# Designing a small binder against a NodB homology domain

The target is a NodB homology domain-containing protein from the bacterium *Paenibacillus* sp. AR247, and the sequence shown may be one domain of it. NodB homology domains are best known from enzymes that remove acetyl groups from carbohydrates.

Target sequence: MPATNFLIVSTVGNPKHPGLPKLTWTQVKLMHRSGIDFYSHTFDSHAYAYVRPEGKTHDRLEPMLMGPEHNKTTGHVETEQEYIRRVKGDLTRADQILRNEIGNRRDILAFPYGGYTQQVLGLCRNLGIQVVFTVKPGIDGPGQYMGYRVNAGGMDNNPIALVESMKHAESLRGYSKAG

The binder is a minibinder of 70 residues, built mostly from helices.

Starting binder sequence: QYIPDDPDMSLESMVLVLRHYLEEEAGRISPEDVQQLKDLIQKAAEEGDPKIAREAIKLFNKVMAEVENQ

Predicted starting complex, target first:
Amino acid sequence: MPATNFLIVSTVGNPKHPGLPKLTWTQVKLMHRSGIDFYSHTFDSHAYAYVRPEGKTHDRLEPMLMGPEHNKTTGHVETEQEYIRRVKGDLTRADQILRNEIGNRRDILAFPYGGYTQQVLGLCRNLGIQVVFTVKPGIDGPGQYMGYRVNAGGMDNNPIALVESMKHAESLRGYSKAG
Amino acid sequence: QYIPDDPDMSLESMVLVLRHYLEEEAGRISPEDVQQLKDLIQKAAEEGDPKIAREAIKLFNKVMAEVENQ
Repeated sequence: MPATNFLIVSTVGNPKHPGLPKLTWTQVKLMHRSGIDFYSHTFDSHAYAYVRPEGKTHDRLEPMLMGPEHNKTTGHVETEQEYIRRVKGDLTRADQILRNEIGNRRDILAFPYGGYTQQVLGLCRNLGIQVVFTVKPGIDGPGQYMGYRVNAGGMDNNPIALVESMKHAESLRGYSKAG
Repeated sequence: QYIPDDPDMSLESMVLVLRHYLEEEAGRISPEDVQQLKDLIQKAAEEGDPKIAREAIKLFNKVMAEVENQ
């Protein structure tokens, strides 16, 4: 059955990217022509980092979309403006590449590790990005994804319903769900 | 403490998460297990091999399950 795949876009065509074997754009395009949908799992924000959430004085180890990053090598802590600029740049780059390569007509995003903030949701609304949430990060298999669809500025309110296994993957997450 | 085995987690993130939680839990783990985990995590980082990092995650979760049952 055709399925939906959420790509970490920076990994496509990059055989040295660590982790599972990565697709080439030729492969993505062939799969897309066969009926597989591809949407964003960000450009390059599928990582944990030390973050300092707004209003906090201590770092937490969180998905990097969840707040201003504290770069431990340089000592720099992102300002709120730098954080939002980083996320905006990443999300727009991912969707632009998907539009250019496979002609996507909707910008749909699943957050790495389910990590986001209300600021990032607001950004998605302003950018017209539709957000899909998963209950269990790390869902195996295409097309098996259950979560809440949040209309973050998209033009289509139809729900996206995916099936996922009920497992304990949430034990590491510190993210919150919109709604 | 559990670390899910996420096939999309980068080597860098696996090493960071492992080191962070190993340090946090070290006082509850035998010194031998702490050293074994440190060596395995270091090997994963030095060799650039995500399979070794996933092996370290499995070992960490096993050790923490044993600690929880004491």

Both the structures and the outcomes here are computed, from predicted complexes scored at the interface, and nothing has been measured.

The target site combines strand residues Tyr48, Tyr50 and Leu61 with loop residues such as Ile8, Leu20, His46 and Tyr113. It is rich in aromatic and greasy surface, with polar groups among it. The starting binder meets it with a loop (Asp6 to Met9) and one face of helix 1 (Ser13, Leu16, Val17, His20 and Tyr21).

Each variant is compared with the running best, meaning the best design so far. An edit is carried forward only if its variant takes that place.

## Where the loop meets helix 1

Is Ser13→Thr an upgrade? Yes, a large one by prediction, and the variant becomes the running best. Binder Ser13, early in helix 1, uses its side chain to hydrogen-bond to the backbone of target Tyr48. Thr13 rests against Tyr48 instead. Its extra methyl group probably offers the ring more to pack on. Elsewhere, binder Asp8 gains a salt bridge with target Lys136 and binder Tyr21 a hydrogen bond to the backbone of Leu61, while Met9 loses its packing on Tyr48.

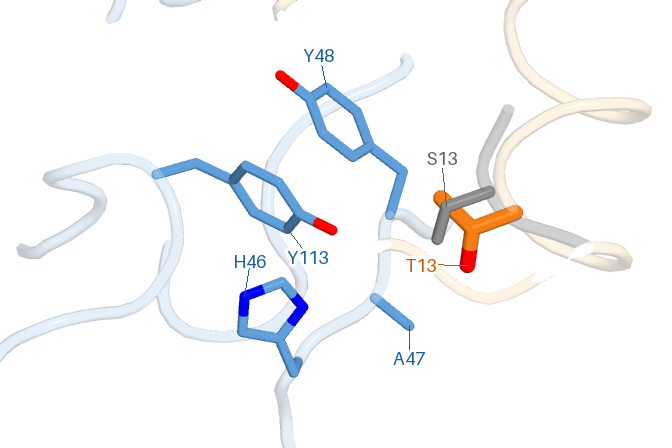
Close-up of Ser13→Thr with target residues His46, Ala47, Tyr48 and Tyr113; the old side chain is gray, the new one orange and the target blue. These views use one predicted model apiece and draw its polar contacts as dashes; a bond that most other predictions lack is treated as absent in the text.

If the Asp8→Phe, Leu11→Ile variant were made, would it lose grip on the target? Yes, its grip is predicted to loosen, so the running best stays. Asp8, in the loop, packs on target Ile8 and His46, pairs with Lys136 and hydrogen-bonds to His46 through its own backbone. Phe8 keeps the packing but loses the other two contacts. An uncharged ring cannot replace a salt bridge, which may be part of the cost. Residue 11 only grazes target Pro18 before and after, but the edits came together and the pose shifts, so the blame stays shared.

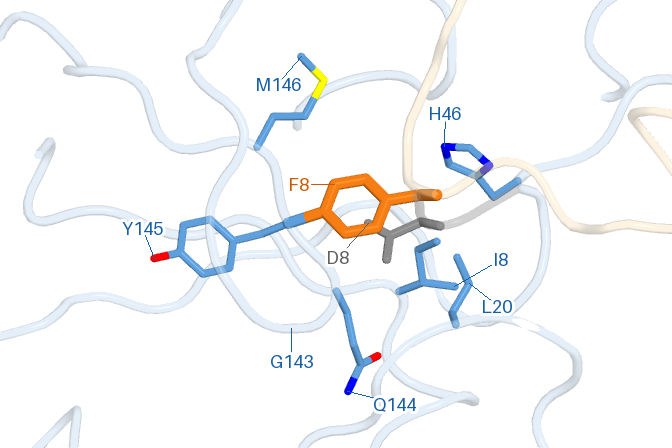
Close-up of Asp8→Phe, with target residues including Ile8, Leu20, His46 and Tyr145.

Honestly, is Asp5→Asn bad news for binding? No, it's neutral news: the predicted result is about the same, and the edit is not carried forward. Residue 5 sits in the loop with no steady target contact as either Asp or Asn. The edit removes a negative charge, but apparently where the target hardly notices, even though the pose shifts a little.

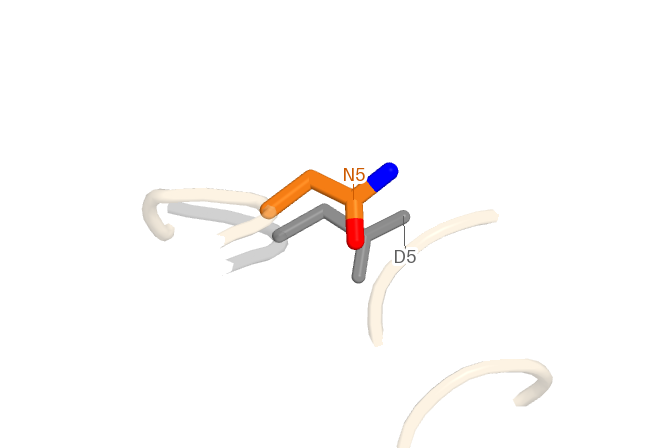
Close-up of Asp5→Asn; no target residue is close enough to be drawn.

## Along the face of helix 1

Does combining Pro4→Leu, Val17→Leu and His20→Leu cost us anything in binding to the target? Yes, a great deal of predicted binding is lost, and the running best holds its place. Beforehand, loop residue Pro4 packs on target Tyr113, Val17 on Tyr48 and Leu61, and His20 on Tyr50 and Leu61 with a hydrogen bond to Tyr50. In the variant the binder sits differently, and none of the three leucines keeps a steady contact. Leucine is greasy but cannot make histidine's hydrogen bond, one plausible factor among three edits that can't be separated here.

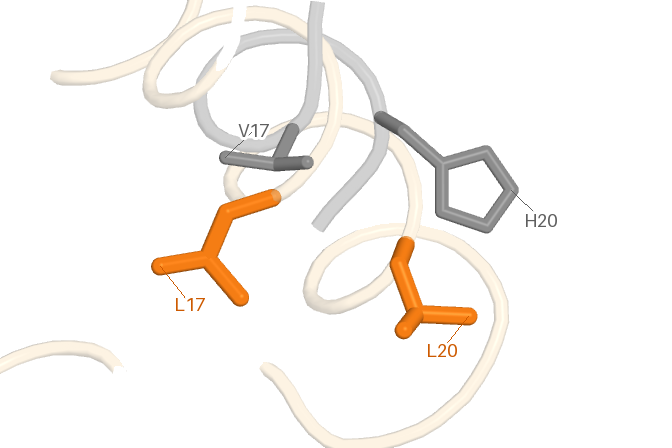
Close-up of Val17→Leu and His20→Leu, with the old binder laid onto the new pose; no target residue is close enough to be drawn.

Is Leu16→Gly an upgrade? No, a steep downgrade by prediction, and it is not kept. Leu16 faces the target from helix 1 and packs on Leu61. Glycine has no side chain, so that greasy contact has nothing to replace it, which probably explains much of the loss. The prediction no longer settles on a trustworthy arrangement, so new contacts can't be read.

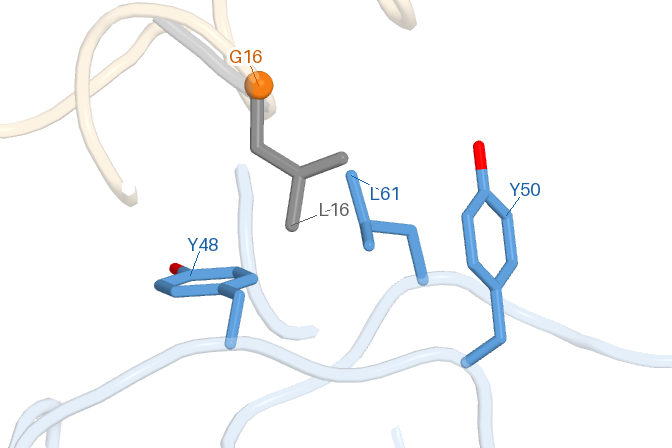
Close-up of Leu16→Gly, laid onto the earlier design's pose, with target residues Tyr48, Tyr50 and Leu61.

If the His20→Ile variant were made, would it lose grip on the target? Yes, its grip is expected to loosen badly, and the running best is unchanged. His20, one helical turn beyond Leu16, both packs on target Tyr50 and Leu61 and hydrogen-bonds to Tyr50. Isoleucine could supply grease but not the hydrogen bond, a likely reason for the drop. With the edit made alone, the loss belongs to this position, though the predicted placement is too uncertain to show what Ile20 touches.

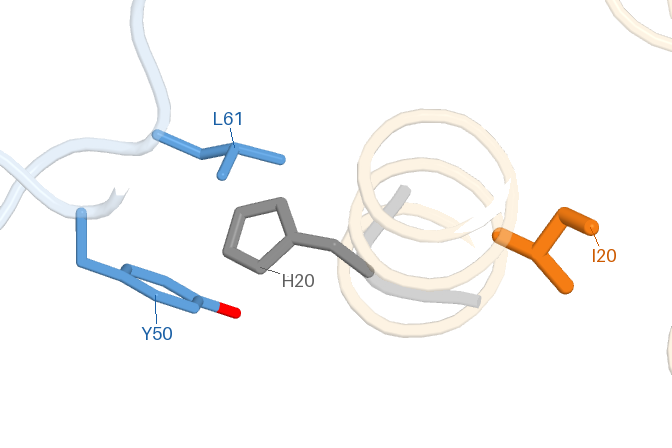
Close-up of His20→Ile, laid onto the earlier design's pose, with target residues Tyr50 and Leu61.

## Position 13 and the loop

Honestly, is Thr13→Asp with Glu47→Gln bad news for binding? No, good news: predicted binding rises, and this variant is the new running best. Thr13 packs on target Tyr48. Asp13 packs on Ala47 and Tyr48, and its side chain hydrogen-bonds to the backbone of Tyr48 and to Tyr113. A small acidic side chain seems to suit this polar spot. Met9 regains Tyr48, while Asp8 loses its backbone hydrogen bond to His46 and Tyr21 its packing on Leu61. Residue 47, in helix 2, has no steady target contact either way, but no variant tests the two edits apart.

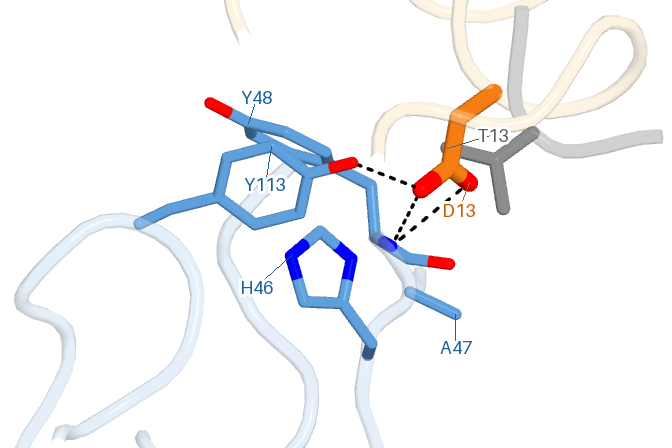
Close-up of Thr13→Asp with target residues His46, Ala47, Tyr48 and Tyr113.

Does Pro7→Asp with Val17→Trp cost us anything in binding to the target? Yes, much of the predicted binding is lost, and the running best stays. Loop residue Pro7 lightly brushes target Leu20, whereas Asp7 brushes His168. Val17 packs on Tyr48 and Leu61, while Trp17 keeps only Tyr48. Tryptophan is far bulkier than valine and may not fit the same space. The pose shifts too, and the two edits can't be told apart.

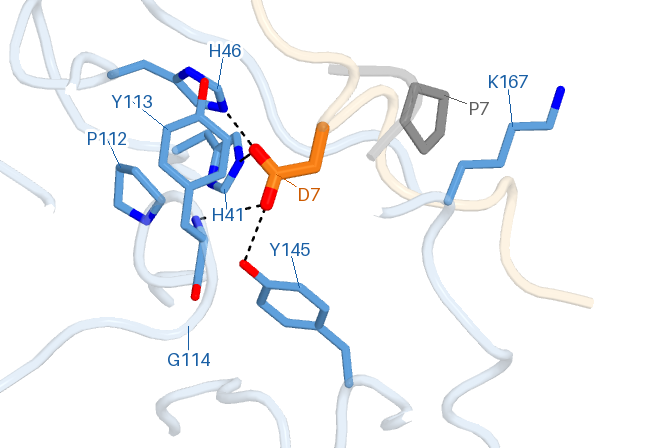
Close-up of Pro7→Asp, with the old binder laid onto the new pose and target residues including His41, His46, Tyr113 and Lys167.

Is Asp5→Asn with Lys58→Glu an upgrade? No, more of a sidegrade: the prediction is about level, and neither edit is carried forward. Residue 5 is in the loop and residue 58 in helix 3, and neither has a steady target contact before or after. Lys58→Glu reverses a charge, yet at that distance from the target it seems to matter little.

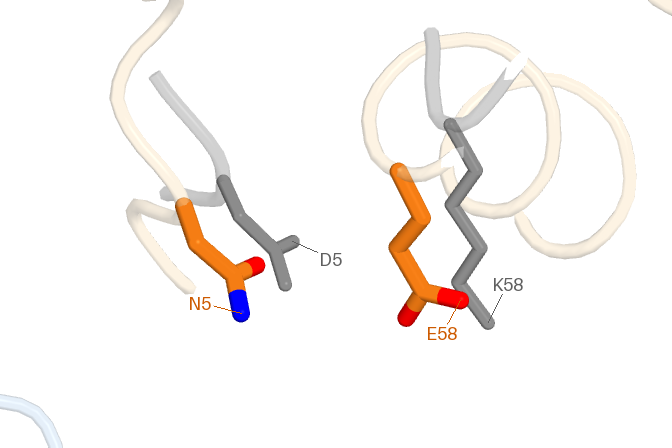
Close-up of Asp5→Asn and Lys58→Glu; no target residue is close enough to be drawn.

If the variant with Asp5→Asn alone were made on this running best, would it lose grip on the target? No, its predicted grip stays about the same, and the running best doesn't change. This time Asn5 does find a partner, hydrogen-bonding to the backbone of target Gly141, where Asp5 had no steady contact. The new bond brings no visible gain, perhaps because polar groups at an edge can bond with water just as well.

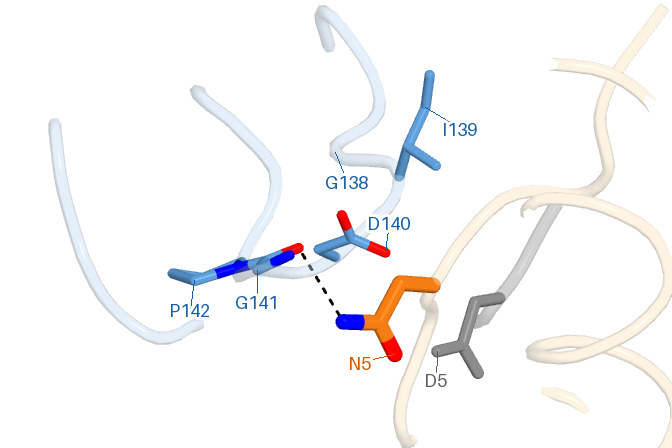
Close-up of Asp5→Asn with target residues Gly138, Ile139, Asp140, Gly141 and Pro142.

## Helix 1 and its neighboring loop

Honestly, is Leu22→Val bad news for binding? No, it's neutral news, with predicted binding about the same and the running best kept. Residue 22 lies on helix 1 but has no steady contact with the target as Leu or Val. Trimming one greasy side chain to a slightly smaller one there changes little. Binder Asp6 picks up a hydrogen bond to target His46, without a clear benefit.

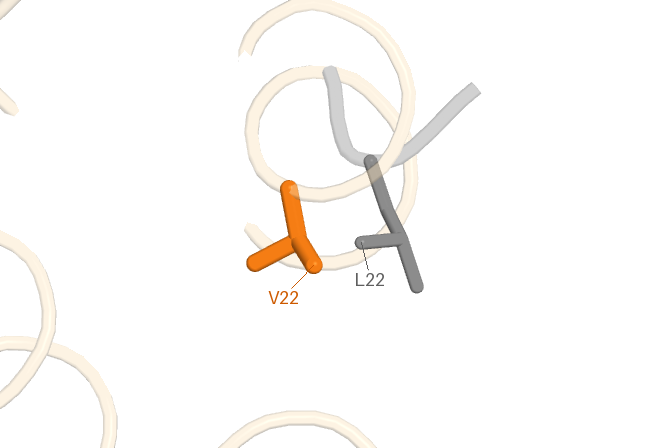
Close-up of Leu22→Val; no target residue is close enough to be drawn.

Does combining Asp6→Phe, Asp13→Leu and Tyr21→Asn cost us anything in binding to the target? Yes, some binding is predicted to be lost, and the running best remains. Asp6 had packed on target Tyr113, Asp13 had its packing and two hydrogen bonds, and Tyr21 had lightly touched Tyr48 and Leu61. All of that goes as the binder takes a different pose. Leucine cannot make the hydrogen bonds of Asp13, a likely contributor, but the three edits can't be ranked.

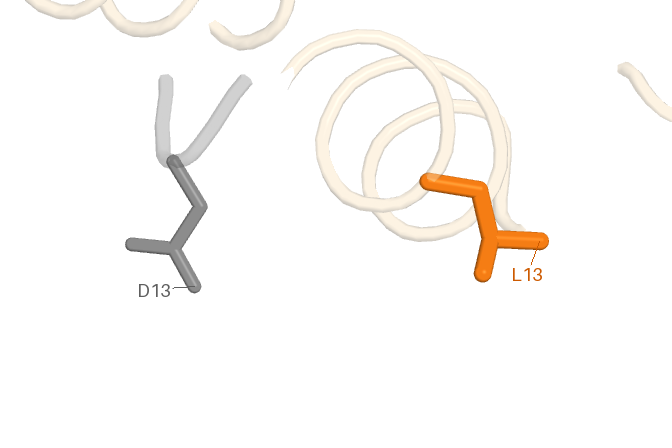
Close-up of Asp13→Leu, with the old binder laid onto the new pose; no target residue is close enough to be drawn.

Is Pro4→Met an upgrade? No, more of a sidegrade by prediction, so Pro4 stays. Both side chains pack on target Tyr113 from the loop, despite a small shift in pose. Both are nonpolar, which may be all this contact asks for.

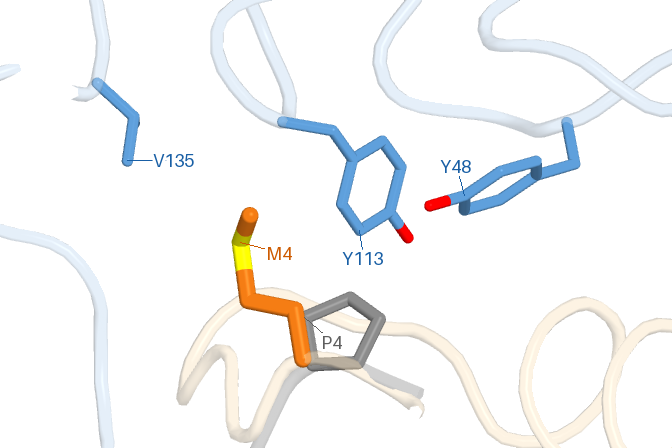
Close-up of Pro4→Met with target residues Tyr48, Tyr113 and Val135.

If the Leu16→Ile, Tyr21→Met variant were made, would it lose grip on the target? Yes, it is predicted to loosen severely, and the running best stands. Leu16 packs on target Tyr50 and Leu61, but Ile16 reaches only Leu61. Isoleucine matches leucine in size and greasiness but branches closer to the backbone, so shape may matter here. Met21 also loses Tyr21's light touch on Tyr48 and Leu61, so position 16 can't take all the blame.

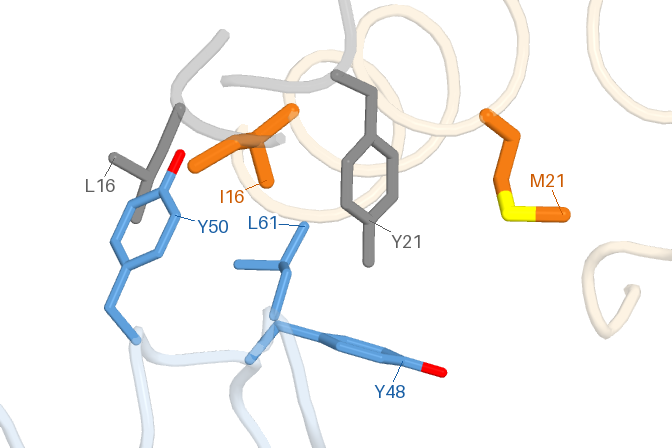
Close-up of Leu16→Ile and Tyr21→Met with target residues Tyr48, Tyr50 and Leu61.

## Helix 3 and the contact face

Honestly, is combining Tyr21→Trp, Pro50→Val and Lys58→Glu bad news for binding? No, good news: binding is predicted to rise, and this variant becomes the running best. The contacts don't readily explain why. Trp21 loses the light touch of Tyr21, and residues 50 and 58, both in helix 3, have no steady target contact before or after. Meanwhile Leu16 gains packing on target Tyr48 and Met9 loses its own. Lys58→Glu made no clear difference alongside Asp5→Asn, but the gain can't be assigned to any one edit.

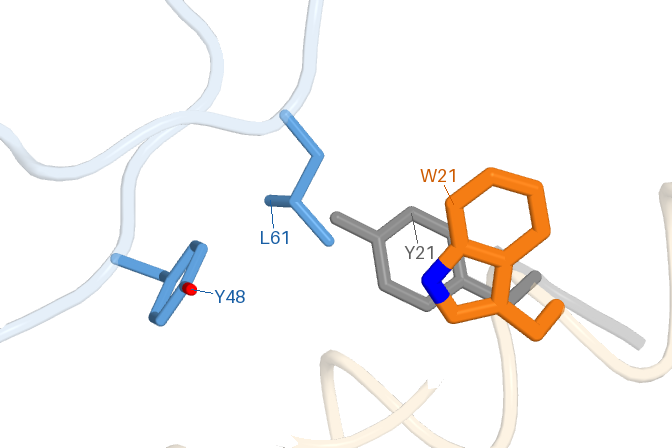
Close-up of Tyr21→Trp with target residues Tyr48 and Leu61.

Does Met9→Tyr with Val17→Asn cost us anything in binding to the target? Yes, a large share of predicted binding is lost, and the running best is untouched. Loop residue Met9 packs on target Tyr113, while Tyr9 only skims His41 and His46. Val17 packs on Tyr48 and Leu61. Asn17 packs on Ala47 and Tyr48 and hydrogen-bonds to the backbone of Tyr48, but gives up Leu61. A polar side chain is a poor match for that leucine, which may outweigh the new bond. The pose also differs, and the edits remain entangled.

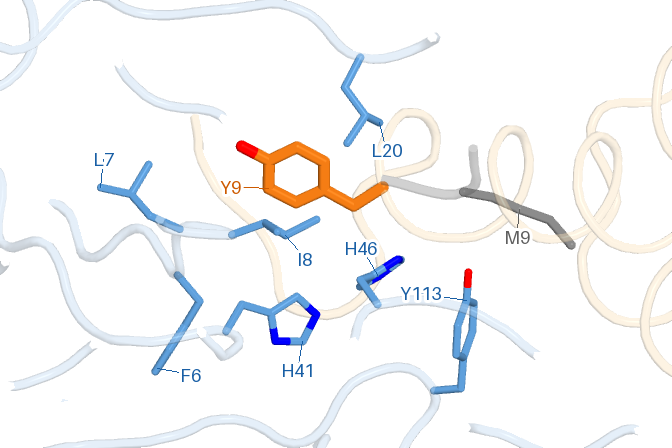
Close-up of Met9→Tyr, with target residues including Ile8, His41, His46 and Tyr113.

Is the trio Asp6→Glu, Leu16→Asn and His20→Asn an upgrade? No, it is predicted to be a serious downgrade, and the running best stays. Before the edits, Asp6 packs on target Tyr113, Leu16 on Tyr48, Tyr50 and Leu61, and His20 on Leu61. Placing a polar asparagine where Leu16 met a greasy patch is a likely problem. The model gives no reliable pose for the variant, so the three effects can't be separated.

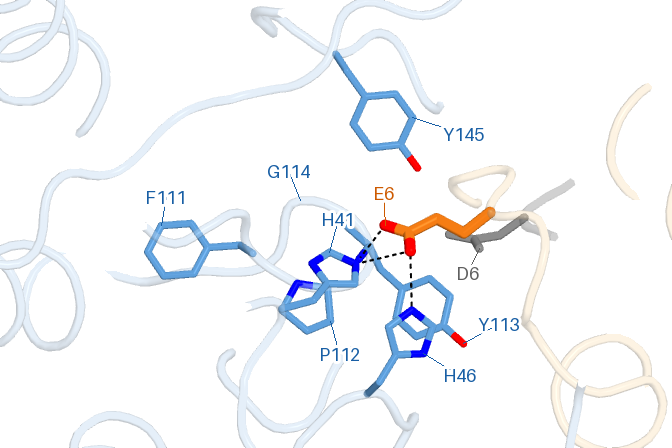
Close-up of Asp6→Glu, with target residues including His41, His46, Tyr113 and Tyr145.

If the Asp13→Glu, Leu16→Phe variant were made, would it lose grip on the target? Yes, by prediction its grip would loosen greatly, and the running best is kept. Asp13 packs on target Ala47 and Tyr48 and hydrogen-bonds to Tyr113 and the backbone of Tyr48, while Leu16 packs on Tyr48, Tyr50 and Leu61. Glutamate keeps the charge but is longer, and phenylalanine is bulkier than leucine, so either may fit poorly. The predicted placement is again too uncertain to say which matters more.

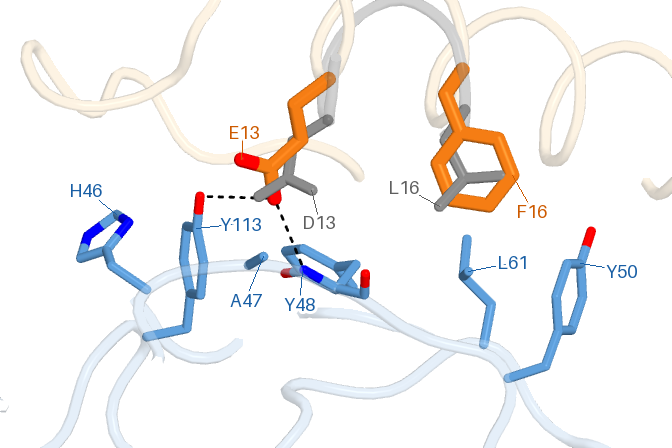
Close-up of Asp13→Glu and Leu16→Phe with target residues His46, Ala47, Tyr48, Tyr50, Leu61 and Tyr113.

## The complete interface

The best design overall is the variant that brought in Trp21, Val50 and Glu58, on top of Asp13 and Gln47. It is predicted to bind far better than the starting design, with a confidently modelled interface.

Final binder sequence: QYIPDDPDMSLEDMVLVLRHWLEEEAGRISPEDVQQLKDLIQKAAEQGDVKIAREAIELFNKVMAEVENQ

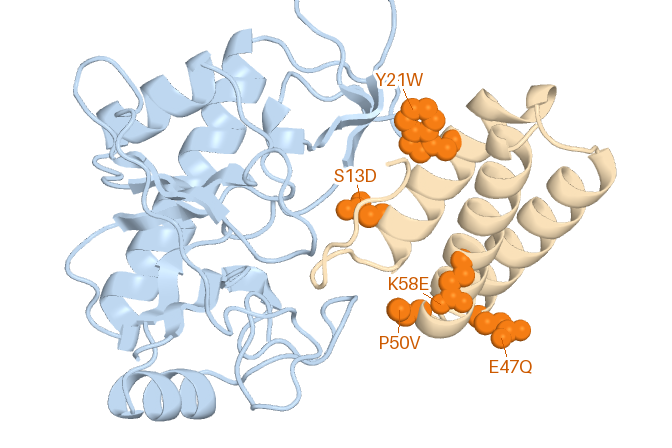
The whole final complex, with the target in pale blue, the binder in pale orange and the side chains that differ from the start as orange spheres.

## What this target wants from a binder

The predictions favor a helix face built on Leu16, Val17 and His20, set against target Tyr48, Tyr50 and Leu61. Leu16 is the clearest case for a greasy side chain of the right shape: glycine alone is predicted to be very harmful, and isoleucine, asparagine and phenylalanine all appear in variants that fall far behind. At position 17, a compact greasy valine is favored. Leucine, tryptophan and asparagine all sit in losing variants, though never alone.

Keep His20 as well. Isoleucine alone is predicted to cost a lot, and leucine and asparagine occur in losing sets. Its hydrogen bond to Tyr50 is absent from the final interface, where it packs on Leu61, so that bond can't be the whole story.

Position 13 favors a short side chain that can work with both Tyr48 and its polar surroundings. Threonine alone beats serine, and aspartate does better still, though it arrived with Gln47. Leucine and glutamate belong to losing combinations.

In the loop, the predictions favor keeping Asp6, Asp8 and Met9 near Tyr113, Ile8 and His46, although their replacements were only tested in company. Position 4 accepts proline or methionine against Tyr113, and position 5 accepts aspartate or asparagine. Leu22→Val also looks neutral. Trp21, Val50 and Glu58 are worth keeping as a set, since their shared gain remains unexplained.

Above all, avoid hollowing out, enlarging or making polar the greasy center around Leu16, and don't expect an extra hydrogen bond to make up for lost packing there.